# Side-chain replacements in a minibinder against a DUF1993 domain-containing protein

The target was a DUF1993 domain-containing protein with the sequence: MSLSHHQIALPTYIRMLGNLSAFIDKALEFCSAGKIDETVLLQTRLYPNMLPLVKQFQIATDQAKGSIARLSGIAAPKFADDETTFAQLKARIATTLDYLNGIPADALGEVKGKEVVLPWMQDHPLEGEFYLLHFAIPNVYFHVSTTYAILRHVGVPLGKNDFIGEL

The starting minibinder, which served as the initial reference, was: GKKFPKIYVDEDMSNAELLDFLYDFVNQLLEEFKDDPEVRKELFSFFKELEAKPKKAREIMKAVAEAIKKGASPRELVKIIRDILRR

Computed backbone of the complex, before any changes:
Amino acid sequence: MSLSHHQIALPTYIRMLGNLSAFIDKALEFCSAGKIDETVLLQTRLYPNMLPLVKQFQIATDQAKGSIARLSGIAAPKFADDETTFAQLKARIATTLDYLNGIPADALGEVKGKEVVLPWMQDHPLEGEFYLLHFAIPNVYFHVSTTYAILRHVGVPLGKNDFIGEL
Amino acid sequence: GKKFPKIYVDEDMSNAELLDFLYDFVNQLLEEFKDDPEVRKELFSFFKELEAKPKKAREIMKAVAEAIKKGASPRELVKIIRDILRR
């Protein structure tokens, strides 16, 4: 008996996005306690050539929902990408979680041998299992981890257990 | 010089995916111009502008993709980005 791609991807994304939502709770407490303008915090980046905090949240949700939409054919919610508050980002995460939780167990089907055509790489289709395991999932982890790093860097009291989630 | 892989853009690409790709692309240009402080200063100015101007960012990706197909140099690619951002 082996795990299906649904059993690998959906629990992984749901867990990581739930952890991402919980980062917001600590970020809001930090902003309240320090009288920090959250809109300024959301524009923080680790270096001038890196995406700011608000975009890290947006891309993490986009990679999770986008990969499932590509593999399942089930349309994902579309966002305006205009969030300026943590509350708006929390709503984005909640909408993405509702989508992911609604994906039927058989919706991904057999991803091995399936071709995934990314909009910017139309000449180079990716094999479906490779795409999921080596592009999509790592991409979600990358942006959740970068979100963690920006928040930790500015003093939000996150630890590794906030990234890993409850065991 | 470095040759950039072919790029294809369509309207189904989210603004977040577009921006993520363009940041990576401009960072590759930074490596091409590691010894040119004036070009690097200009390239660093592009990041916030691309973020602020999603319609221009999408236009830039389309123009850069077409220019790469035609063998554009890194310097020509910088000029394309500059010209669109200035309009």
């Amino acid at each position: 008996m082996s795990l299906s791609h649904h059993q690998i991807a959906l629990p992984t994304y749901i867990r990581m996005l739930g952890n991402l939502s919980a980062f917001i709770d600590k970020a809001l407490e930090f902003c309240s306690a320090g009288k920090i303008d959250e809109t300024v915090l959301l524009q923080t980046r680790l270096y001038p050539n890196m995406l700011p905090l608000v975009k890290q949240f947006q891309i993490a949700t986009d990679q999770a929902k986008g990969s499932i939409a590509r593999l399942s054919g089930i349309a994902a919610p579309k966002f305006a990408d205009d969030e300026t508050t943590f509350a708006q980002l929390k709503a984005r995460i909640a909408t993405t979680l509702d989508y992911l939780n609604g994906i039927p167990a058989d919706a991904l089907g057999e991803v091995k041998g399936k071709e995934v055509v990314l909009p910017w790489m139309q000449d180079h289709p990716l094999e479906g299992e490779f795409y999921l395991l080596h592009f999509a999932i790592p991409n979600v982890y990358f942006h959740v981890s970068t979100t963690y790093a920006i928040l930790r860097h500015v003093g939000v009291p996150l630890g590794k257990n906030d990234f890993i989630g409850e065991l | 010089g470095k040759k950039f892989p072919k790029i294809y853009v369509d309207e189904d690409m989210s603004n977040a995916e577009l921006l993520d790709f363009l940041y990576d692309f401009v960072n590759q240009l930074l490596e091409e111009f590691k010894d040119d402080p004036e070009v690097r200063k200009e390239l660093f100015s592009f990041f916030k502008e691309l973020e602020a101007k999603p319609k221009k960012a999408r236009e830039i990706m389309k123009a850069v993709a077409e220019a790469i197909k035609k063998g554009a140099s890194p310097r020509e690619l910088v000029k394309i980005i500059r010209d669109i951002l200035r309009r």

All structures and effects on binding described here were computed by a prediction model, and none was measured experimentally.

## Helix 1 and the preceding loop

Trial 1 made the replacement L19→K in the binder's helix 1, where leucine had rested against target L51 and K55. The variant was predicted to bind far more weakly and could not be placed reliably on the target. A charge was probably unwelcome in this largely nonpolar contact.

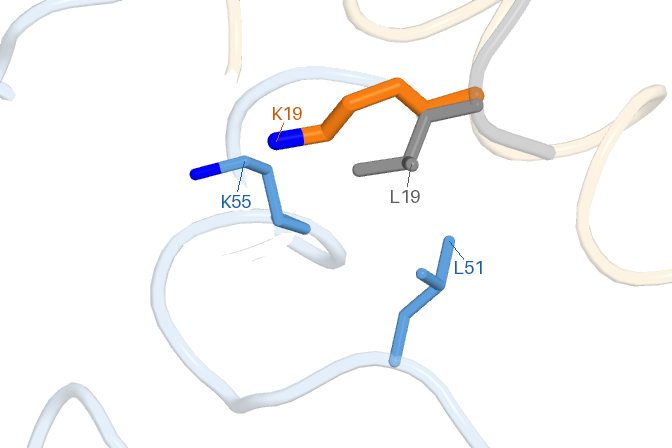
L19→K beside target L51 and K55, with the old side chain in gray, the new one in orange and target residues in blue. These views use one predicted model apiece and draw its polar contacts as dashes; only those that persist from model to model count as bonds in the text.

Trial 2 combined Y8→I + A16→R. The loop residue Y8 had lain along target W120, Q122 and D123, hydrogen-bonding to D123 and the W120 backbone, while A16 had grazed target I59, D62 and D81. Predicted affinity was far lower, and no dependable complex emerged. Either losing the aromatic ring or crowding in an arginine could have been responsible.

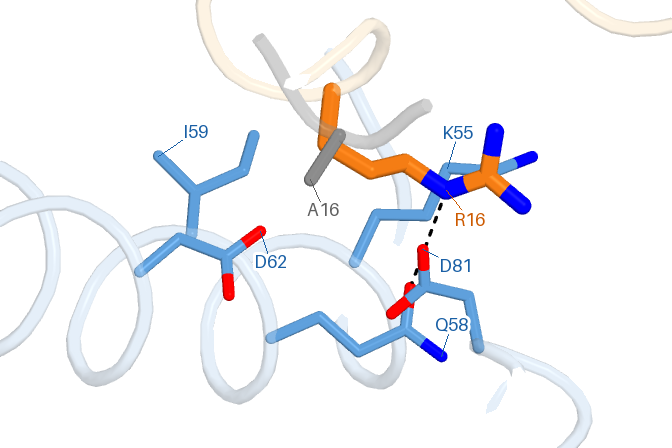
A16→R with target K55, Q58, I59, D62 and D81.

Trial 3, K6→E + L30→F, altered two peripheral residues: K6 had brushed target W120 and D123, and L30 target N49. The pair was inferior by the score. Its binding mode was uncertain, and such faint original contacts did not explain the loss.

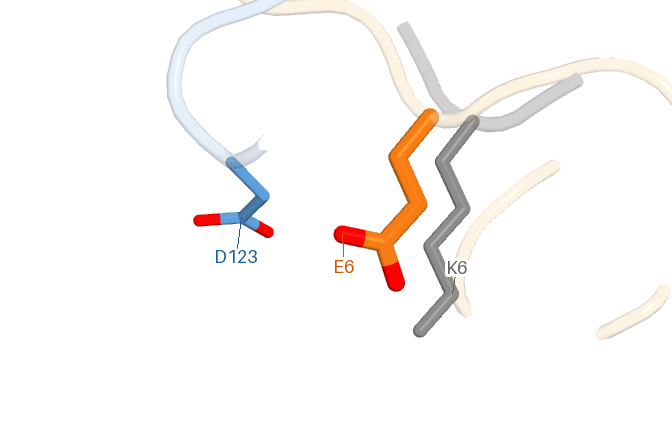
K6→E near target D123.

## The binding faces of helices 1 and 2

Trial 4 introduced D20→E + K48→D. D20 had sat against target L51 and I59, and K48, in helix 2, had scarcely reached target R45. The design was predicted to bind more tightly and became the reference. E20 kept both contacts and added a hydrogen bond to target H143, while D48 took over from binder E51 as the salt-bridge partner of R45. Glutamate's longer reach and the charge reversal beside an arginine were both plausible contributors.

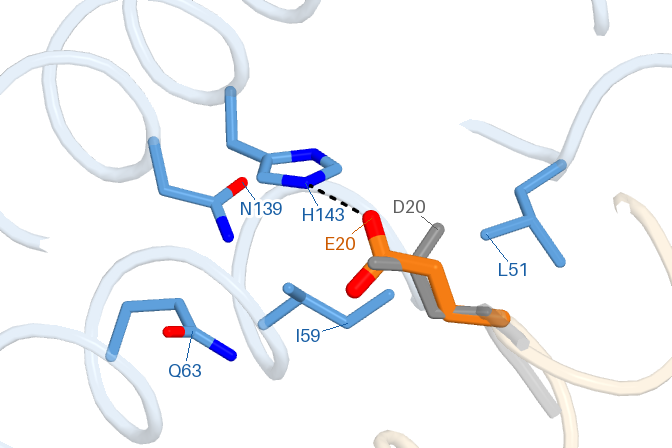
D20→E among target L51, I59 and H143.

In trial 5, E17→Q + F44→L, the glutamate had formed a salt bridge with target R70, and the phenylalanine had leaned on target Y47 and N49. Predicted affinity was lower than that of the new reference. Q17 only skimmed target D62, and L44 found no stable partner. Either lost interaction might have accounted for the decline.

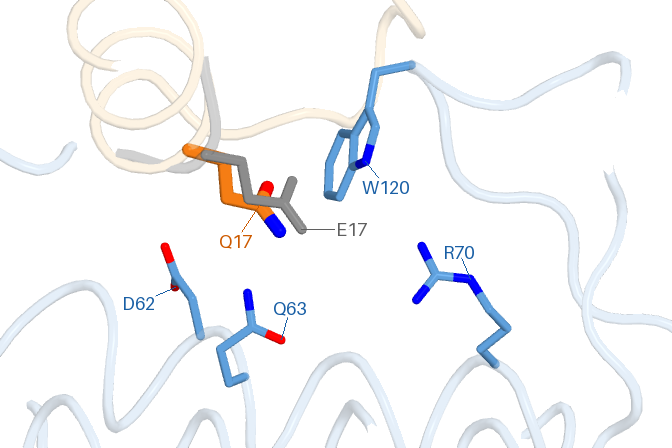
E17→Q with target D62, Q63, R70 and W120.

## The loop tyrosine and residues facing target N49

Trial 6 paired Y8→Q + L30→D. In the reference, Y8 lay against target Q122 and D123, and L30 was at the fringe of target N49. The variant was far inferior by the score, with no trustworthy placement. Glutamine may have lacked the ring's packing surface, or aspartate may have destabilized helix 1.

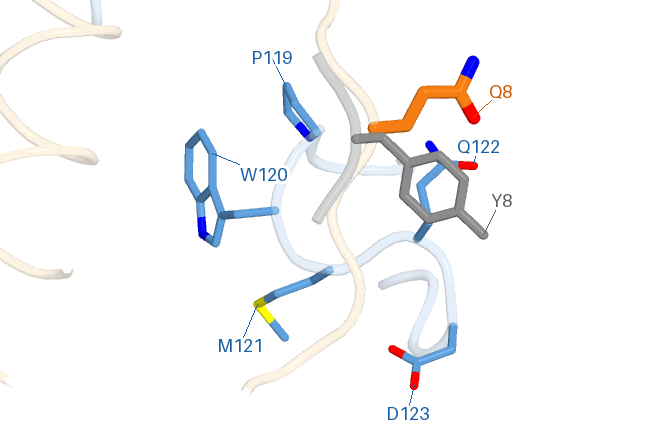
Y8→Q alongside target residues P119 to D123.

Trial 7, Y8→M + F47→I, changed the same tyrosine together with a phenylalanine that had contacted target P48 and N49. This design was predicted to bind far more weakly, and its orientation remained unresolved. Both new residues were hydrophobic, suggesting that aromatic shape mattered at one or both sites.

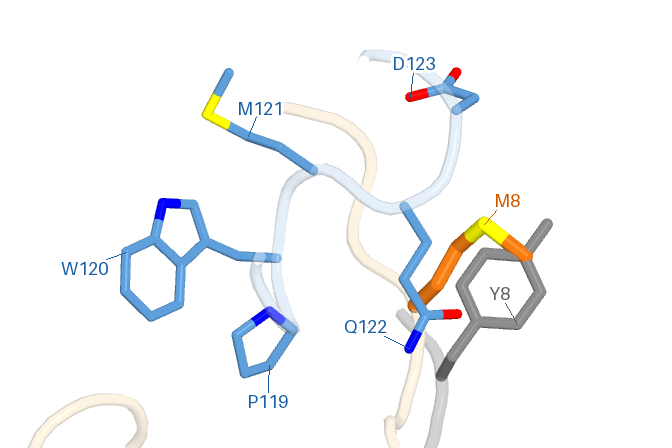
Y8→M alongside target residues P119 to D123.

## Individual positions on the helices

Trial 8 tested N15→E, at a residue that had touched target D81 and made a backbone hydrogen bond with it. Predicted affinity was essentially unchanged, and the reference was retained. E15 preserved both interactions, presumably because a backbone bond depends little on the side chain.

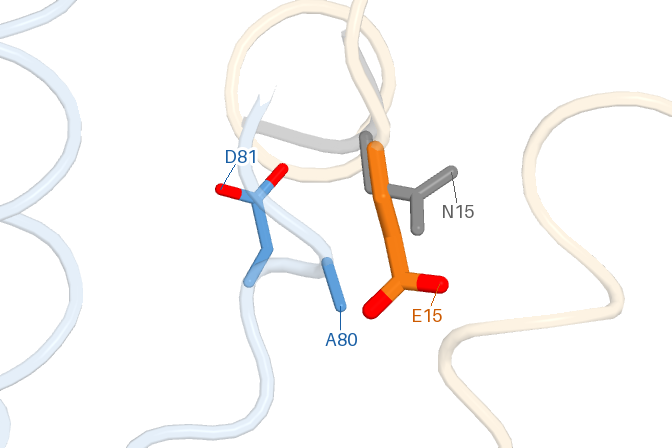
N15→E next to target A80 and D81.

Trial 9, E20→V, replaced the glutamate that had spanned target L51, I59 and H143. The variant was predicted to bind more weakly. Valine retained only I59, and binder N27 lost its hydrogen bond to the backbone of target N49. Despite its hydrophobic neighbors, the position appeared to favor length and a polar tip.

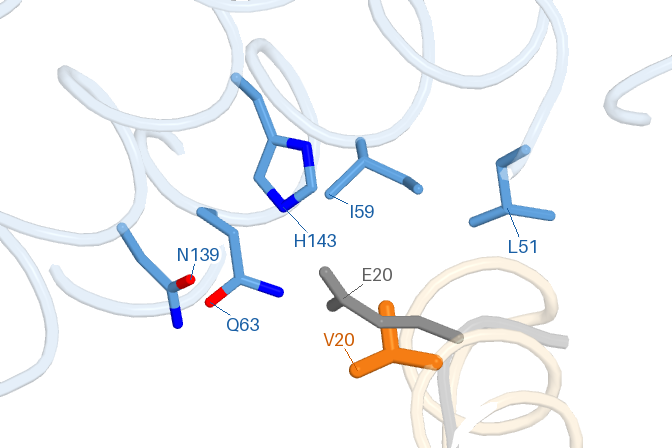
E20→V among target L51, I59 and H143.

Trial 10 applied F44→T to the ring that had covered target Y47 and N49. The result was inferior by the score. Threonine made no lasting target contact, and binder D48 ceded target R45 to binder E51. Like leucine in trial 5, threonine was probably too small to reach this surface.

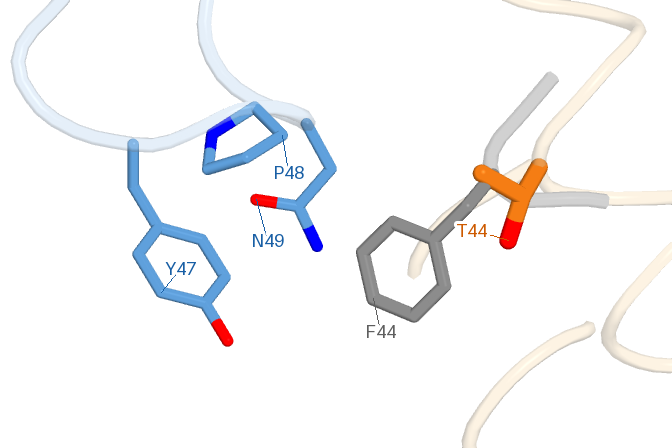
F44→T opposite target Y47, P48 and N49.

## Around the target's P119–D123 loop

Trial 11 made K6→W, where lysine had only lightly met target W120 and D123. Predicted affinity was lower. The new tryptophan settled against W120, but binder Y8 lost contact with D123, so the added packing may have come at the tyrosine's expense.

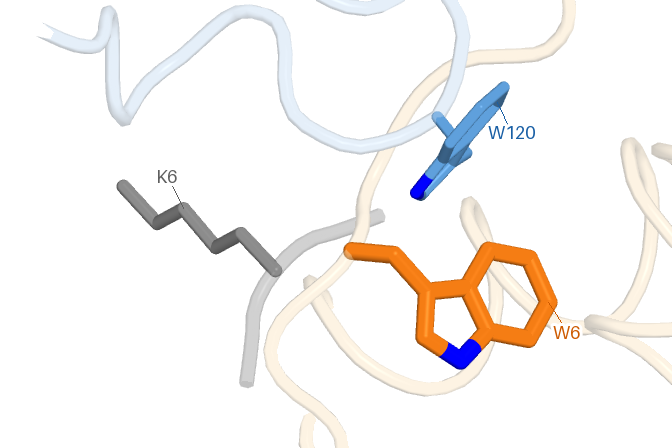
K6→W beside target W120, with the old binder superimposed on the new pose.

Trial 12 joined D10→N + E17→T, at residues that had respectively touched target P119 and paired with target R70. The design was about equal by the score and was not carried forward. N10 added a hydrogen bond to the P119 backbone, and T17 gave up the salt bridge and lay against target W120. The bridge was thus apparently either dispensable or compensated.

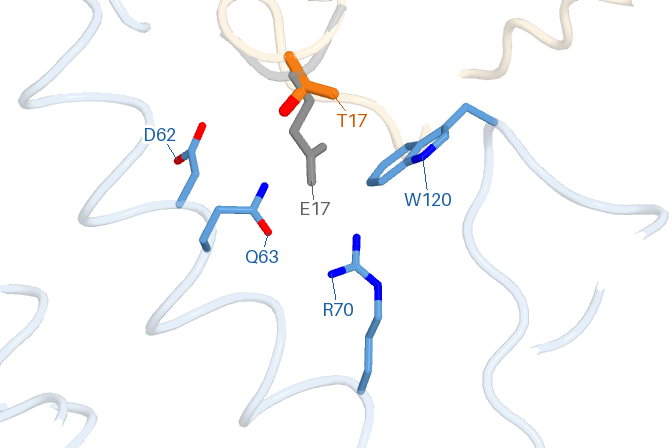
E17→T with target D62, Q63, R70 and W120.

Trial 13 combined Y8→M + E20→I, changing the partner of target Q122 and D123 along with that of target L51, I59 and H143. Predicted affinity was far lower, and no reliable arrangement was found. Isoleucine could not supply glutamate's hydrogen bond, and loss of the tyrosine ring may have compounded the damage.

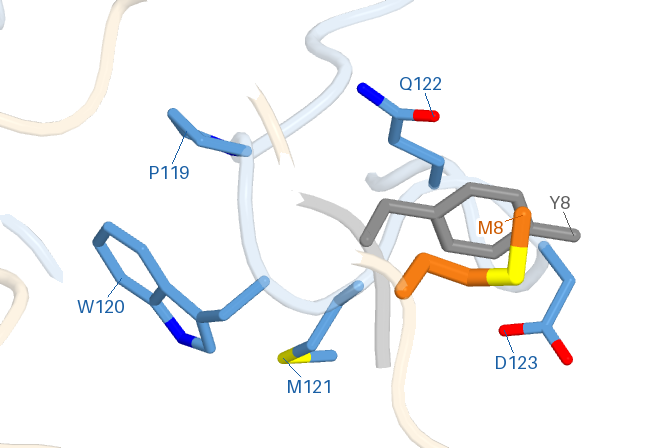
Y8→M facing target W120, Q122 and D123.

## Helix residues facing target R45 to D62

Trial 14 introduced L30→K + E51→R. L30 had bordered target N49, and binder E51 had rested on target P52 and K55. The variant was predicted to bind far more weakly. K30 remained marginal, whereas R51 kept P52 but brought its positive charge close to target R45, which lost its hydrogen bond with binder Y23. Repulsion was a likely cause, although a contribution from K30 could not be excluded.

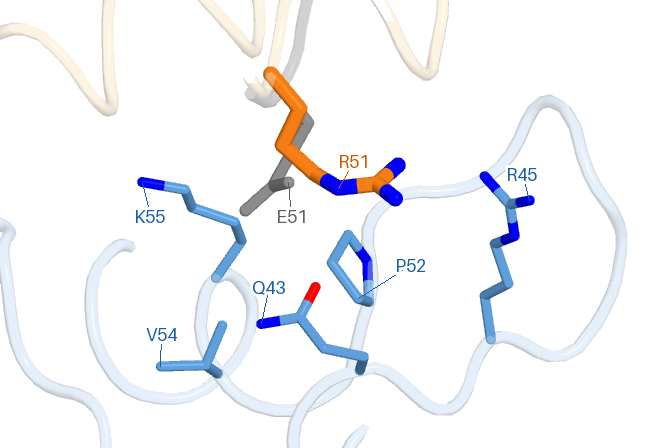
E51→R near target R45, P52 and K55.

Trial 15 tested A16→T. Alanine had contacted target I59 and made a backbone hydrogen bond with target D81. Predicted affinity was higher, and this design became the reference. Threonine kept I59 and both touched and hydrogen-bonded to target D62, although binder S14 and N15 lost their bonds to D62 and D81. A small side chain bearing both methyl and hydroxyl groups seemed to suit this mixed nonpolar and acidic patch.

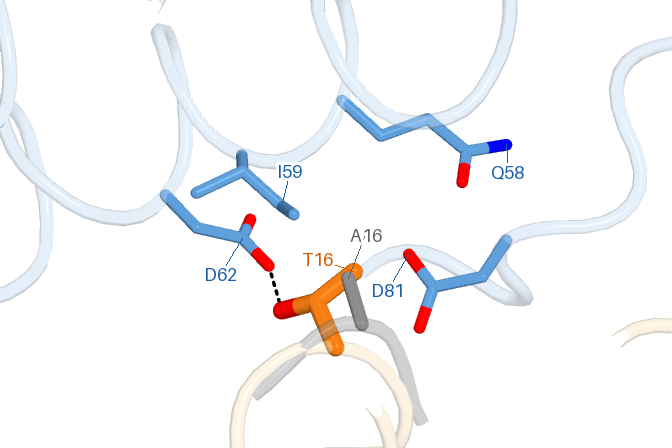
A16→T with target Q58, I59, D62 and D81.

Trial 16 made Y23→F + E51→L. Y23 had lain across target N49, M50 and L51 while hydrogen-bonding to target R45, and binder E51 had met target P52 and K55. The design was superior by the score and was adopted. F23 preserved the ring contacts without the hydrogen bond, and the binder's new L51 nestled against target R45 and P52. Elsewhere, binder Y8 regained its backbone bond with target W120, while binder E20 lost its bond to target H143. Better nonpolar packing may have produced the gain, but neither replacement was tested alone.

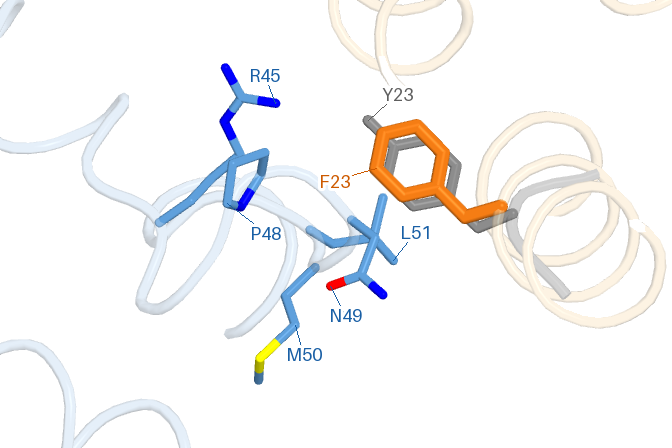
Y23→F against target R45, N49, M50 and L51.

## What the predictions favored

The best design came from trial 16 and carried A16→T + D20→E + Y23→F + K48→D + E51→L. It was predicted to bind far more tightly than the starting design, with a confidently modelled interface.

Its sequence was: GKKFPKIYVDEDMSNTELLEFLFDFVNQLLEEFKDDPEVRKELFSFFDELLAKPKKAREIMKAVAEAIKKGASPRELVKIIRDILRR

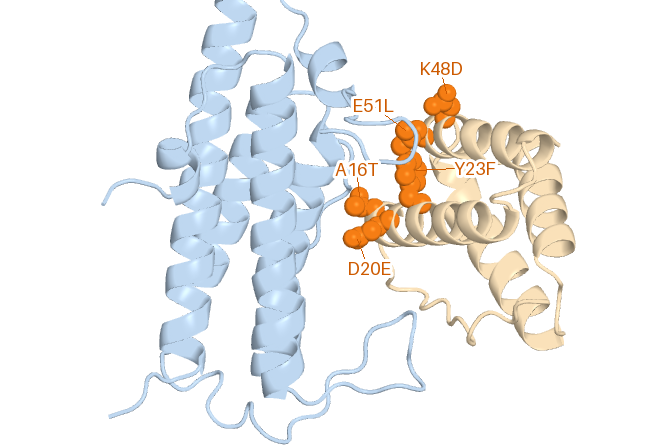
The whole final complex, with the target in pale blue, the binder in pale orange and side chains that differ from the start as orange spheres.

The predictions favored aromatic binder residues against two target loops: Y8 along W120 to D123, and F23, F44 and F47 across Y47 to L51, where binder N27 added hydrogen bonds. Every design lacking Y8 fared far worse, although each carried a second replacement; of these rings, only F44 was replaced alone. On helix 1, the preference was for a small hydrogen-bonding residue at position 16 and for glutamate over valine at position 20, possibly for its reach, since the bond to target H143 did not persist. Near target R45, the favored combination was an acid at binder position 48 and leucine at position 51.

The predictions argued against lysine at binder position 19, tryptophan at position 6 and smaller substitutes for the interface rings. More tentatively, they disfavored a positive charge beside target R45 and replacement of binder L30, both of which were examined only in combination with other changes.